User: This site sets a mixed problem: greasy target residues such as V53, L75, V81 and W118 lie close to charged ones such as D111, R114, R117 and D122. A binder has to bury the first group without stranding the second. The target is a polyketide cyclase from Pseudomonadota, perhaps one domain of it, and the binder is a nanobody, numbered sequentially along its chain.
Target: MSVVIGASFDKVYGFLADPANLPLWASGLSRSHLESAGPGDDNTSHWWLEAPVGRVLVRYSRSNPFGVVDHWVVLPDGNEVYVPMRVCSLSGQGCSVVLSLIRQPWMSEEDYERDARWVREDLQRLQQLMAQGT
Starting nanobody: QVQLVESGGGLVQPGGSLRLSCVDSRSSNSGFMENWYRQAPGKERELVAALLMFAAKVYADSVKGRFTISRDNAKNTVYLQMRDLKPEDTAVYYCNLRETRDDDDDPWGQGTQVTVSS

The two are predicted to dock like this:
Amino acid sequence: MSVVIGASFDKVYGFLADPANLPLWASGLSRSHLESAGPGDDNTSHWWLEAPVGRVLVRYSRSNPFGVVDHWVVLPDGNEVYVPMRVCSLSGQGCSVVLSLIRQPWMSEEDYERDARWVREDLQRLQQLMAQGT
Amino acid sequence: QVQLVESGGGLVQPGGSLRLSCVDSRSSNSGFMENWYRQAPGKERELVAALLMFAAKVYADSVKGRFTISRDNAKNTVYLQMRDLKPEDTAVYYCNLRETRDDDDDPWGQGTQVTVSS
Repeated sequence: MSVVIGASFDKVYGFLADPANLPLWASGLSRSHLESAGPGDDNTSHWWLEAPVGRVLVRYSRSNPFGVVDHWVVLPDGNEVYVPMRVCSLSGQGCSVVLSLIRQPWMSEEDYERDARWVREDLQRLQQLMAQGT
Repeated sequence: QVQLVESGGGLVQPGGSLRLSCVDSRSSNSGFMENWYRQAPGKERELVAALLMFAAKVYADSVKGRFTISRDNAKNTVYLQMRDLKPEDTAVYYCNLRETRDDDDDPWGQGTQVTVSS
């Protein structure tokens, strides 16, 4: 799944690479704030996200030159979900944000299609937020 | 406008079962969380169950193993199946499908009363 954003790679990547911005565009996490969950590891930083459904652990890919903004969500039931995500420069101006929604083994096709609608709406919200800035 | 209508409450004896329904009249279906809350007299409204992204389900500790949240997409309906009901489950039950948006939250509906009594 992807969205084209009429903003620079540096602006879009800078926004997405900051875990504190996750609640601003990811609809399941609004009204939340992040705080450090310790030192993390070589490849990821770790964050507690306070959400209405409880506290969620999020692991975030560290800053990199490739536009990677991968994160792993540890759900309240203990299951961990990988969310691969990348900001891609376009040859003109702007960038494409790509997110792969991976169907989990316990998800029905209907569950996956419902999540896909959520992700599409979230990507549209991200596009709108990036358009509001310079 | 979005309208959520709760139904299926009633009077039941301890150990009994009820299934609550929440009808979502929206045709476009945005990606919202689906939640059940309850409010007993003189108490704060509390989260009972939630259906999240990745088909994750969350339950309050007081209802784990007794309550099950589910969805029928063909009917645009969210269910709360309640089993082994106890007097402390007595409350008005509300559904909510707009947990996390910038827009104003939908107002709470009237809810559905569940009374567990001998």
How far can we trust what follows?

Advisor: Nothing here was tested at the bench: the structures are computed, and each effect on binding is a model's prediction. The starting design is the first running best.

User: Begin with F54Y. In CDR2, F54 packs on target V81, and its backbone hydrogen-bonds to W106 and D115.

Advisor: Predicted affinity is essentially unchanged, so the starting design stays the running best. Y54 keeps all those contacts and adds packing on target L75. The ring does the work in both cases, which probably explains the small difference.

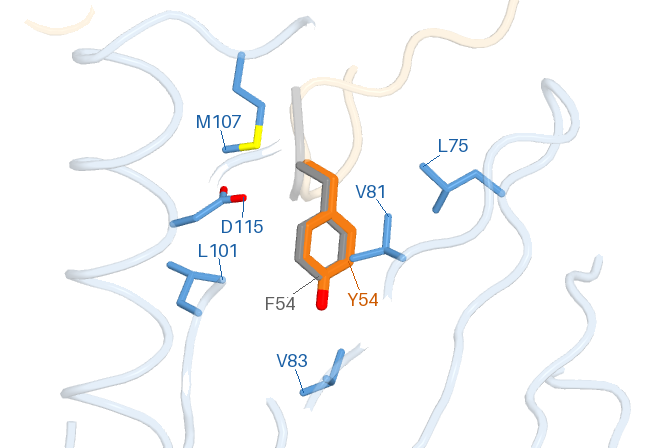
Close-up of F54Y with target L75, V81, V83, L101, M107 and D115; the old side chain is gray, the new one orange and the target's residues blue. Here and below, any dashes link polar atoms that lie close in one sampled model; the text counts only contacts that most of the models share.

User: What about D105A? D105, in CDR3, sits loosely near target R31.

Advisor: This substitution is computed to be neutral, and the start is kept. A105 has no steady target contact, while N73 elsewhere in the binder gains a hydrogen bond to target E110. The acid's hold on R31 was probably too loose to matter much.

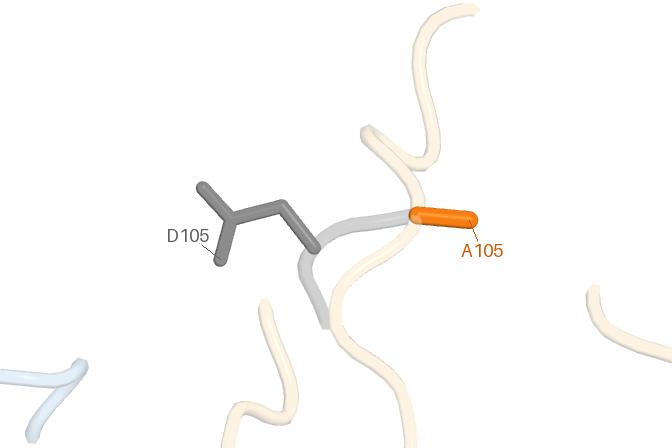
Close-up of D105A, with the old binder laid onto the new pose; no target residue is close enough to be drawn.

User: And D102Q, also in CDR3? D102 has no steady target contact.

Advisor: The variant is about as likely to bind as the start, by the model, and is not carried forward. Q102 finds no steady partner either, so a change of charge here seems to have little to act on.

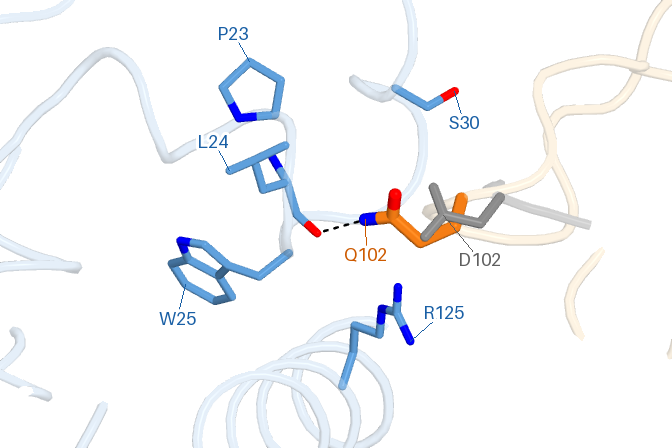
Close-up of D102Q with target P23, L24, W25, S30 and R125.

User: In CDR1, F32 offers its backbone to target R114 for a hydrogen bond. What does F32Y do?

Advisor: It is predicted neither to improve nor to impair binding, and the start remains the running best. Y32 loses that backbone bond but packs on target W118. One contact may roughly pay for the other.

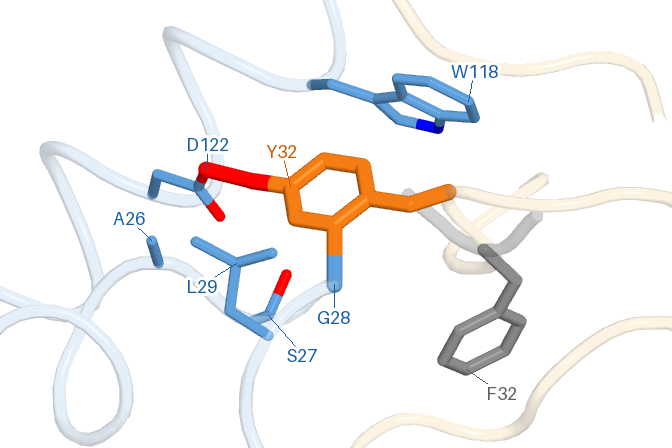
Close-up of F32Y, with the old binder laid onto the new pose, and target A26, S27, G28, L29, W118 and D122.

User: Next to it is S30, lightly touching target W118 and E121. Try S30M.

Advisor: Predicted affinity stays level, and the start is retained. M30 only grazes target R117, and M33 elsewhere in CDR1 loses its packing on G28. A longer, greasy side chain gains little if it finds no surface to cover.

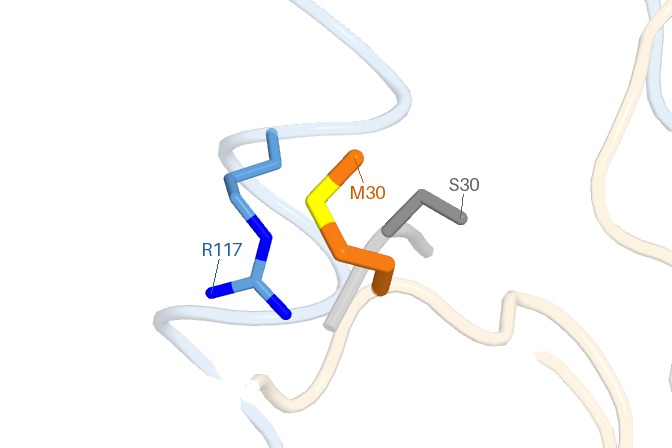
Close-up of S30M, with the old binder laid onto the new pose, and target R117.

User: Now S30I+F32Y together, replacing the lightly placed serine and the phenylalanine whose backbone bonds to R114.

Advisor: The pair is computed to make no real difference, so neither substitution is adopted. Y32 now packs on target S27, G28 and W118 and hydrogen-bonds to E121, while I30 merely brushes R117 and W118. The R114 bond goes, as does T100's packing on S27. Gains and losses may cancel, though the contacts don't settle it.

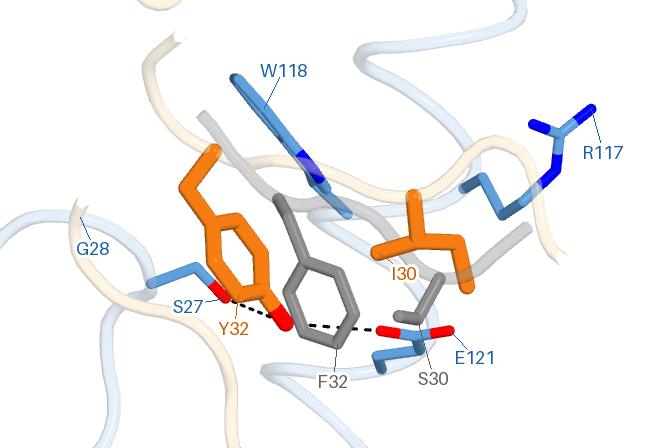
Close-up of S30I+F32Y with target S27, G28, R117, W118 and E121.

User: Would an aromatic ring at that serine, S30Y, behave differently?

Advisor: Not by the model, which finds it about as likely to bind as the start; the running best stands. Y30 does pack on target E121, and L52 gains packing on P76, but M33 again lets go of G28. An acid is not an ideal partner for a ring, which may limit the benefit.

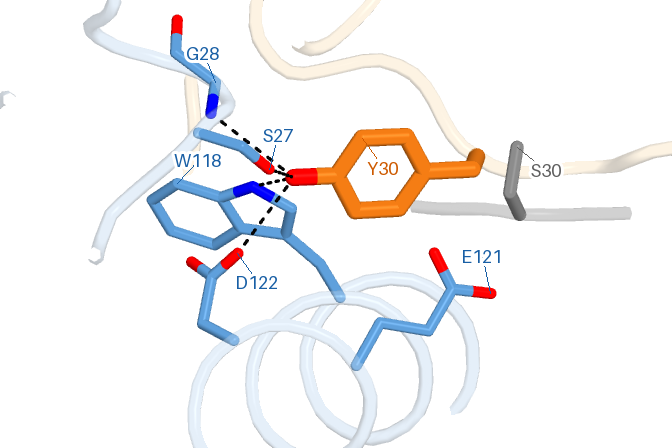
Close-up of S30Y with target S27, G28, W118, E121 and D122.

User: Back to F32, with its backbone bond to R114. What if the ring is removed, as in F32V?

Advisor: The substitution is predicted to leave binding much as it was, and the start is kept. V32 preserves the backbone bond to target R114, while L52 gains packing on P76 and V58 on V53. In this version, F32's steady contact came from its backbone, so the ring was perhaps dispensable.

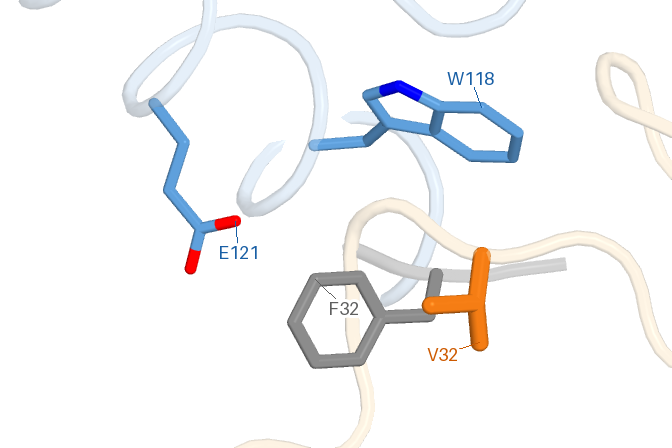
Close-up of F32V with target W118 and E121.

User: A56 in CDR2 packs on target L75. Does A56V change anything?

Advisor: No clear change in predicted affinity, so the start goes forward. V56 packs on the same leucine, and the slightly larger side chain reaches no new partner.

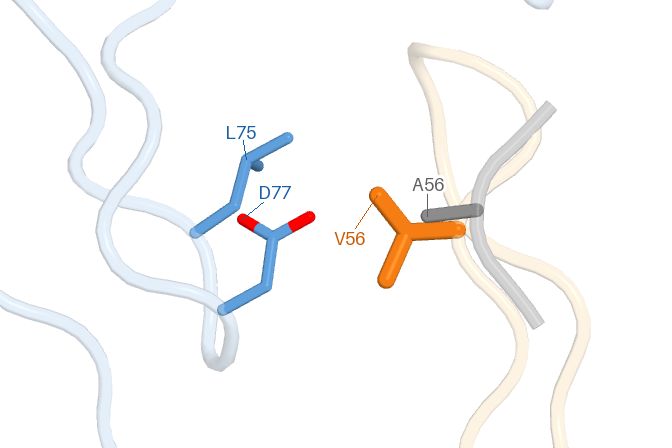
Close-up of A56V with target L75 and D77.

User: Next is M53Q+E99I. M53, in CDR2, packs on target D115 and W118; E99, in CDR3, loosely touches S30 and R31.

Advisor: This pair is predicted to improve binding, and it becomes the running best. Q53 still packs on target W118 and now hydrogen-bonds to D122; I99 makes a backbone hydrogen bond to R31. A polar amide suits a neighboring acid better than methionine does, a plausible part of the gain, but the two substitutions were never separated.

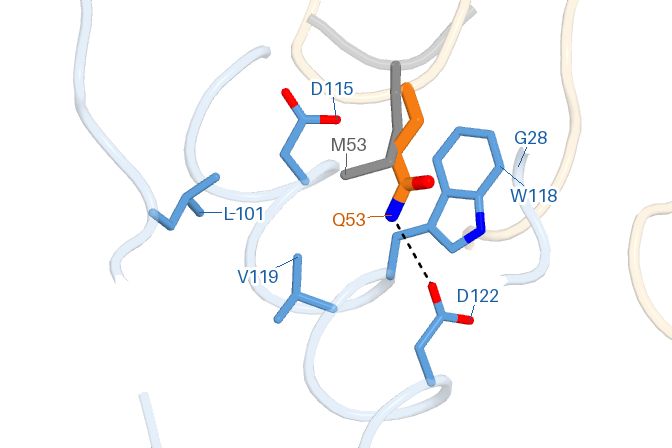
Close-up of M53Q, from the M53Q+E99I variant, with target G28, L101, D115, W118, V119 and D122.

User: On that background, A55 packs on target W106, M107 and D111, and its backbone bonds to D115. How about A55R?

Advisor: It is computed to be unfavorable, so A55 stays. R55 does form a salt bridge with target D111, but packing on M107 and the backbone bond to D115 are lost, as is F32's backbone bond to R114. Arginine is probably too bulky for a spot that alanine fits closely.

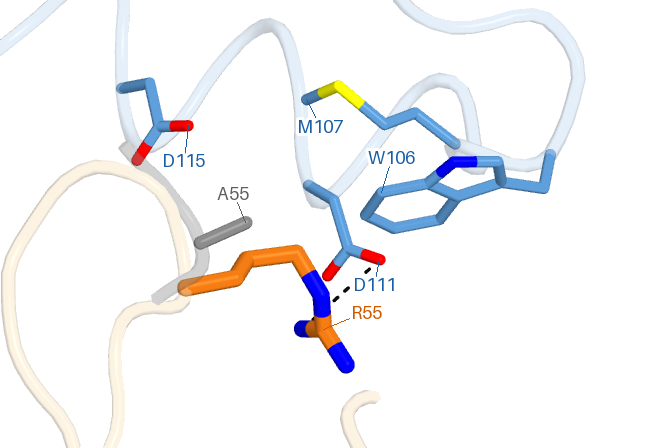
Close-up of A55R with target W106, M107, D111 and D115.

User: N29, in CDR1, has no steady target contact. Try N29F.

Advisor: The variant is more likely to bind, by the model, and becomes the running best. F29 packs on target R117 and W118. Nearby, F32 now packs on S27 and W118, and G31's backbone bonds to R114, although M33 loses G28 and Q53 loses W118. An aromatic ring beside a tryptophan and an arginine is a sensible match, and likely the source of the gain.

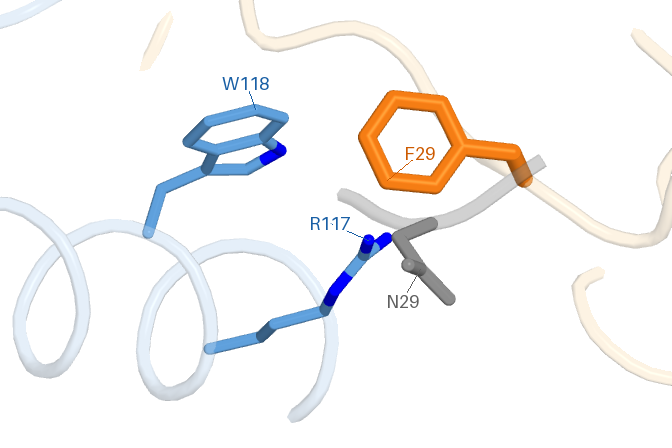
Close-up of N29F with target R117 and W118.

User: So F32 now packs on target S27, G28 and W118 as well as bonding to R114 through its backbone. What of F32K?

Advisor: It is predicted to impair binding, and F32 is kept. K32 only skims target R114 and W118, and the backbone bond is gone. Lysine gives up the ring's packing and brings positive charge toward an arginine, which probably hurts.

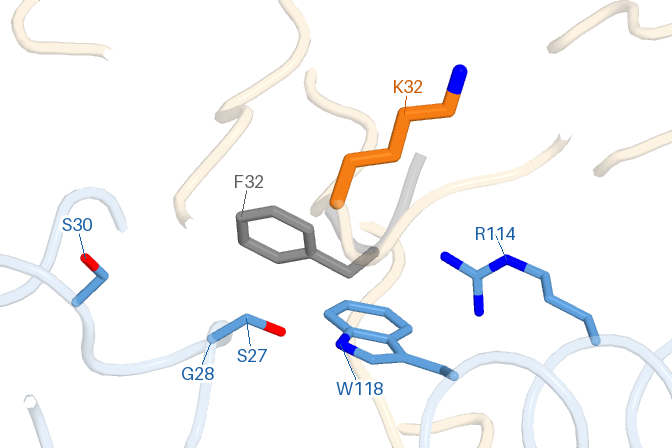
Close-up of F32K with target S27, G28, S30, R114 and W118.

User: Then G31V+R101N. G31's backbone bonds to target R114 and W118. R101, in CDR3, hydrogen-bonds to S27, packs on S30 and R125, and forms a salt bridge with D122, despite like charge near R125.

Advisor: Predicted affinity is far lower, and both residues stay as they were. N101 has no steady target contact, and V31 keeps only the bond to R114. F29 also loses W118, and L51 loses R114. The missing salt bridge is a likely contributor, but the shares of the two substitutions can't be told apart.

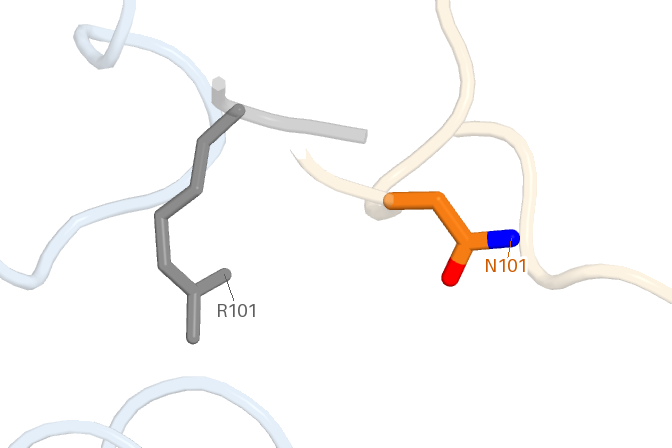
Close-up of R101N, from the G31V+R101N variant, with the old binder laid onto the new pose; no target residue is close enough to be drawn.

User: What about S30L+D106E? S30 now hydrogen-bonds to target R117, and D106, in CDR3, forms a salt bridge with R31.

Advisor: The pair is predicted to diminish binding, so it is dropped. L30 just touches target R117 and W118, and E106 has no steady contact, even though it keeps the negative charge. Leucine cannot replace serine's hydrogen bond, and glutamate's extra length may misplace the acid; which matters more is unknown.

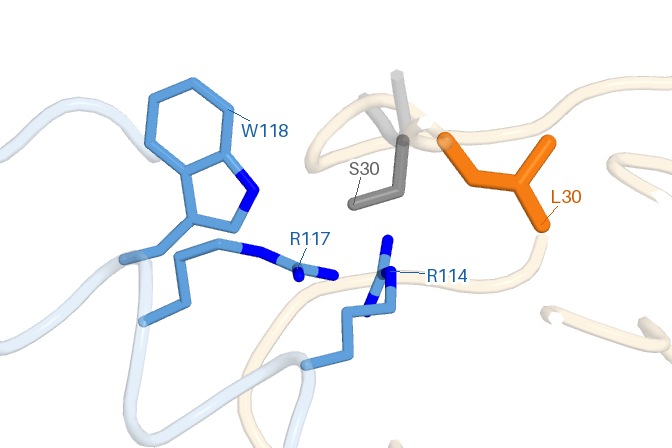
Close-up of S30L, from the S30L+D106E variant, with target R114, R117 and W118.

User: K57, in CDR2, lies loosely near target D77 and N79. Does K57R matter?

Advisor: It is predicted to boost binding, and it joins the running best. R57 forms a salt bridge with target D111, and Q53 regains its packing on W118. Both side chains are positive, so the benefit probably comes from arginine finding an acid that lysine did not engage.

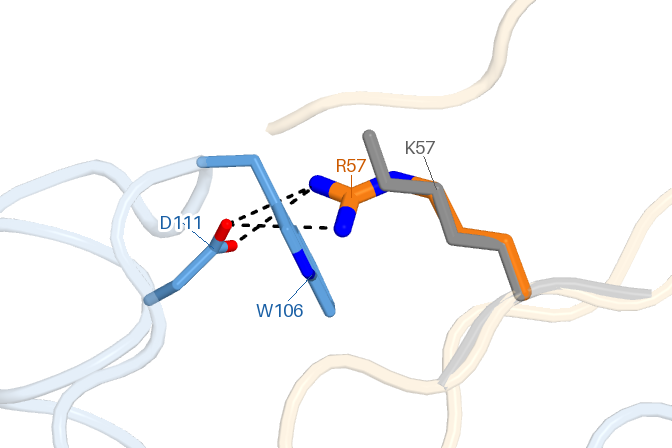
Close-up of K57R with target W106 and D111.

User: And L52R? L52 packs on target V53 and L75, with a backbone bond to R114.

Advisor: This one is computed to be strongly unfavorable, and L52 is retained. R52 keeps the backbone bond but loses the packing on both target residues. F54 and A56 pick up L75, yet M33 loses P52 and G31 its bond to R114. Putting a charge where a greasy side chain was buried is the likely fault.

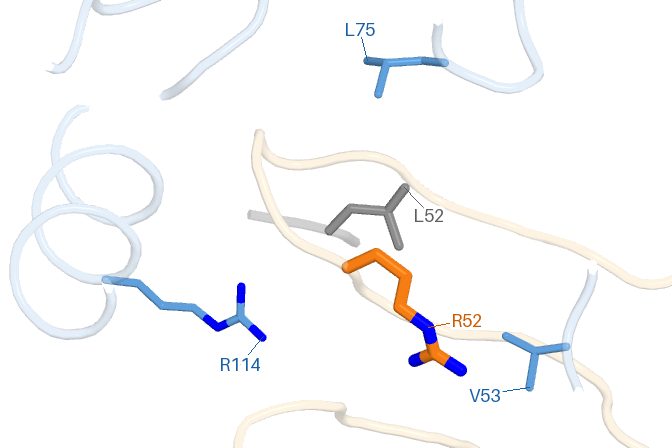
Close-up of L52R with target V53, L75 and R114.

User: Which design ends up on top?

Advisor: The one carrying M53Q+E99I, N29F and K57R, with predicted affinity far above the start's. The model is only moderately confident in its interface.
Final nanobody: QVQLVESGGGLVQPGGSLRLSCVDSRSSFSGFMENWYRQAPGKERELVAALLQFAARVYADSVKGRFTISRDNAKNTVYLQMRDLKPEDTAVYYCNLRITRDDDDDPWGQGTQVTVSS

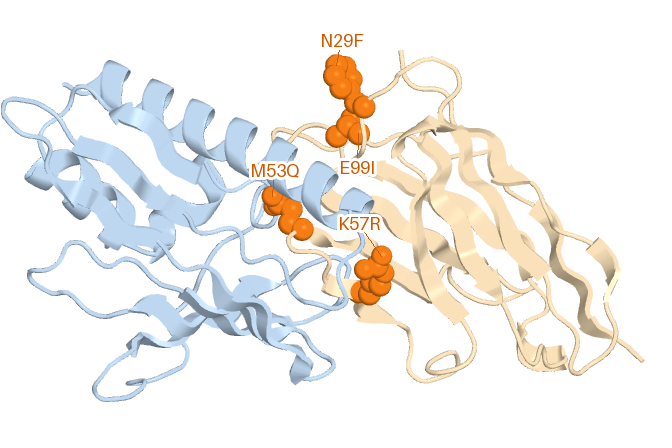
The whole final complex, with the target in pale blue, the binder in pale orange and the side chains that differ from the start as orange spheres.

User: What, then, does this target want from a binder?

Advisor: The predictions favor a greasy CDR2 core. Keep leucine at 52 against target V53 and L75, and avoid charge there. An aromatic at 54 covers V81, with phenylalanine and tyrosine about equal, and 56 accepts alanine or valine.

Around that core, place polar groups where they meet a partner. Arginine at 57 reaches target D111, whereas arginine at 55 reaches the same acid and is still predicted to bind worse, so keep 55 small. A salt bridge helps only if its position can afford it. Glutamine at 53 suits D122, though its gain came together with isoleucine at 99.

In CDR1, an aromatic at 29 suits target R117 and W118. Position 32 tolerated tyrosine and valine in the starting design, but lysine looked harmful later. At 30, larger side chains brought no predicted gain.

In CDR3, the safer choice is to keep R101 for target D122 and D106 for R31, along with G31 and S30 in CDR1; each was changed only alongside another residue when predicted binding fell, so the blame is shared. Positions 102 and 105 look permissive, having no firm contacts to lose.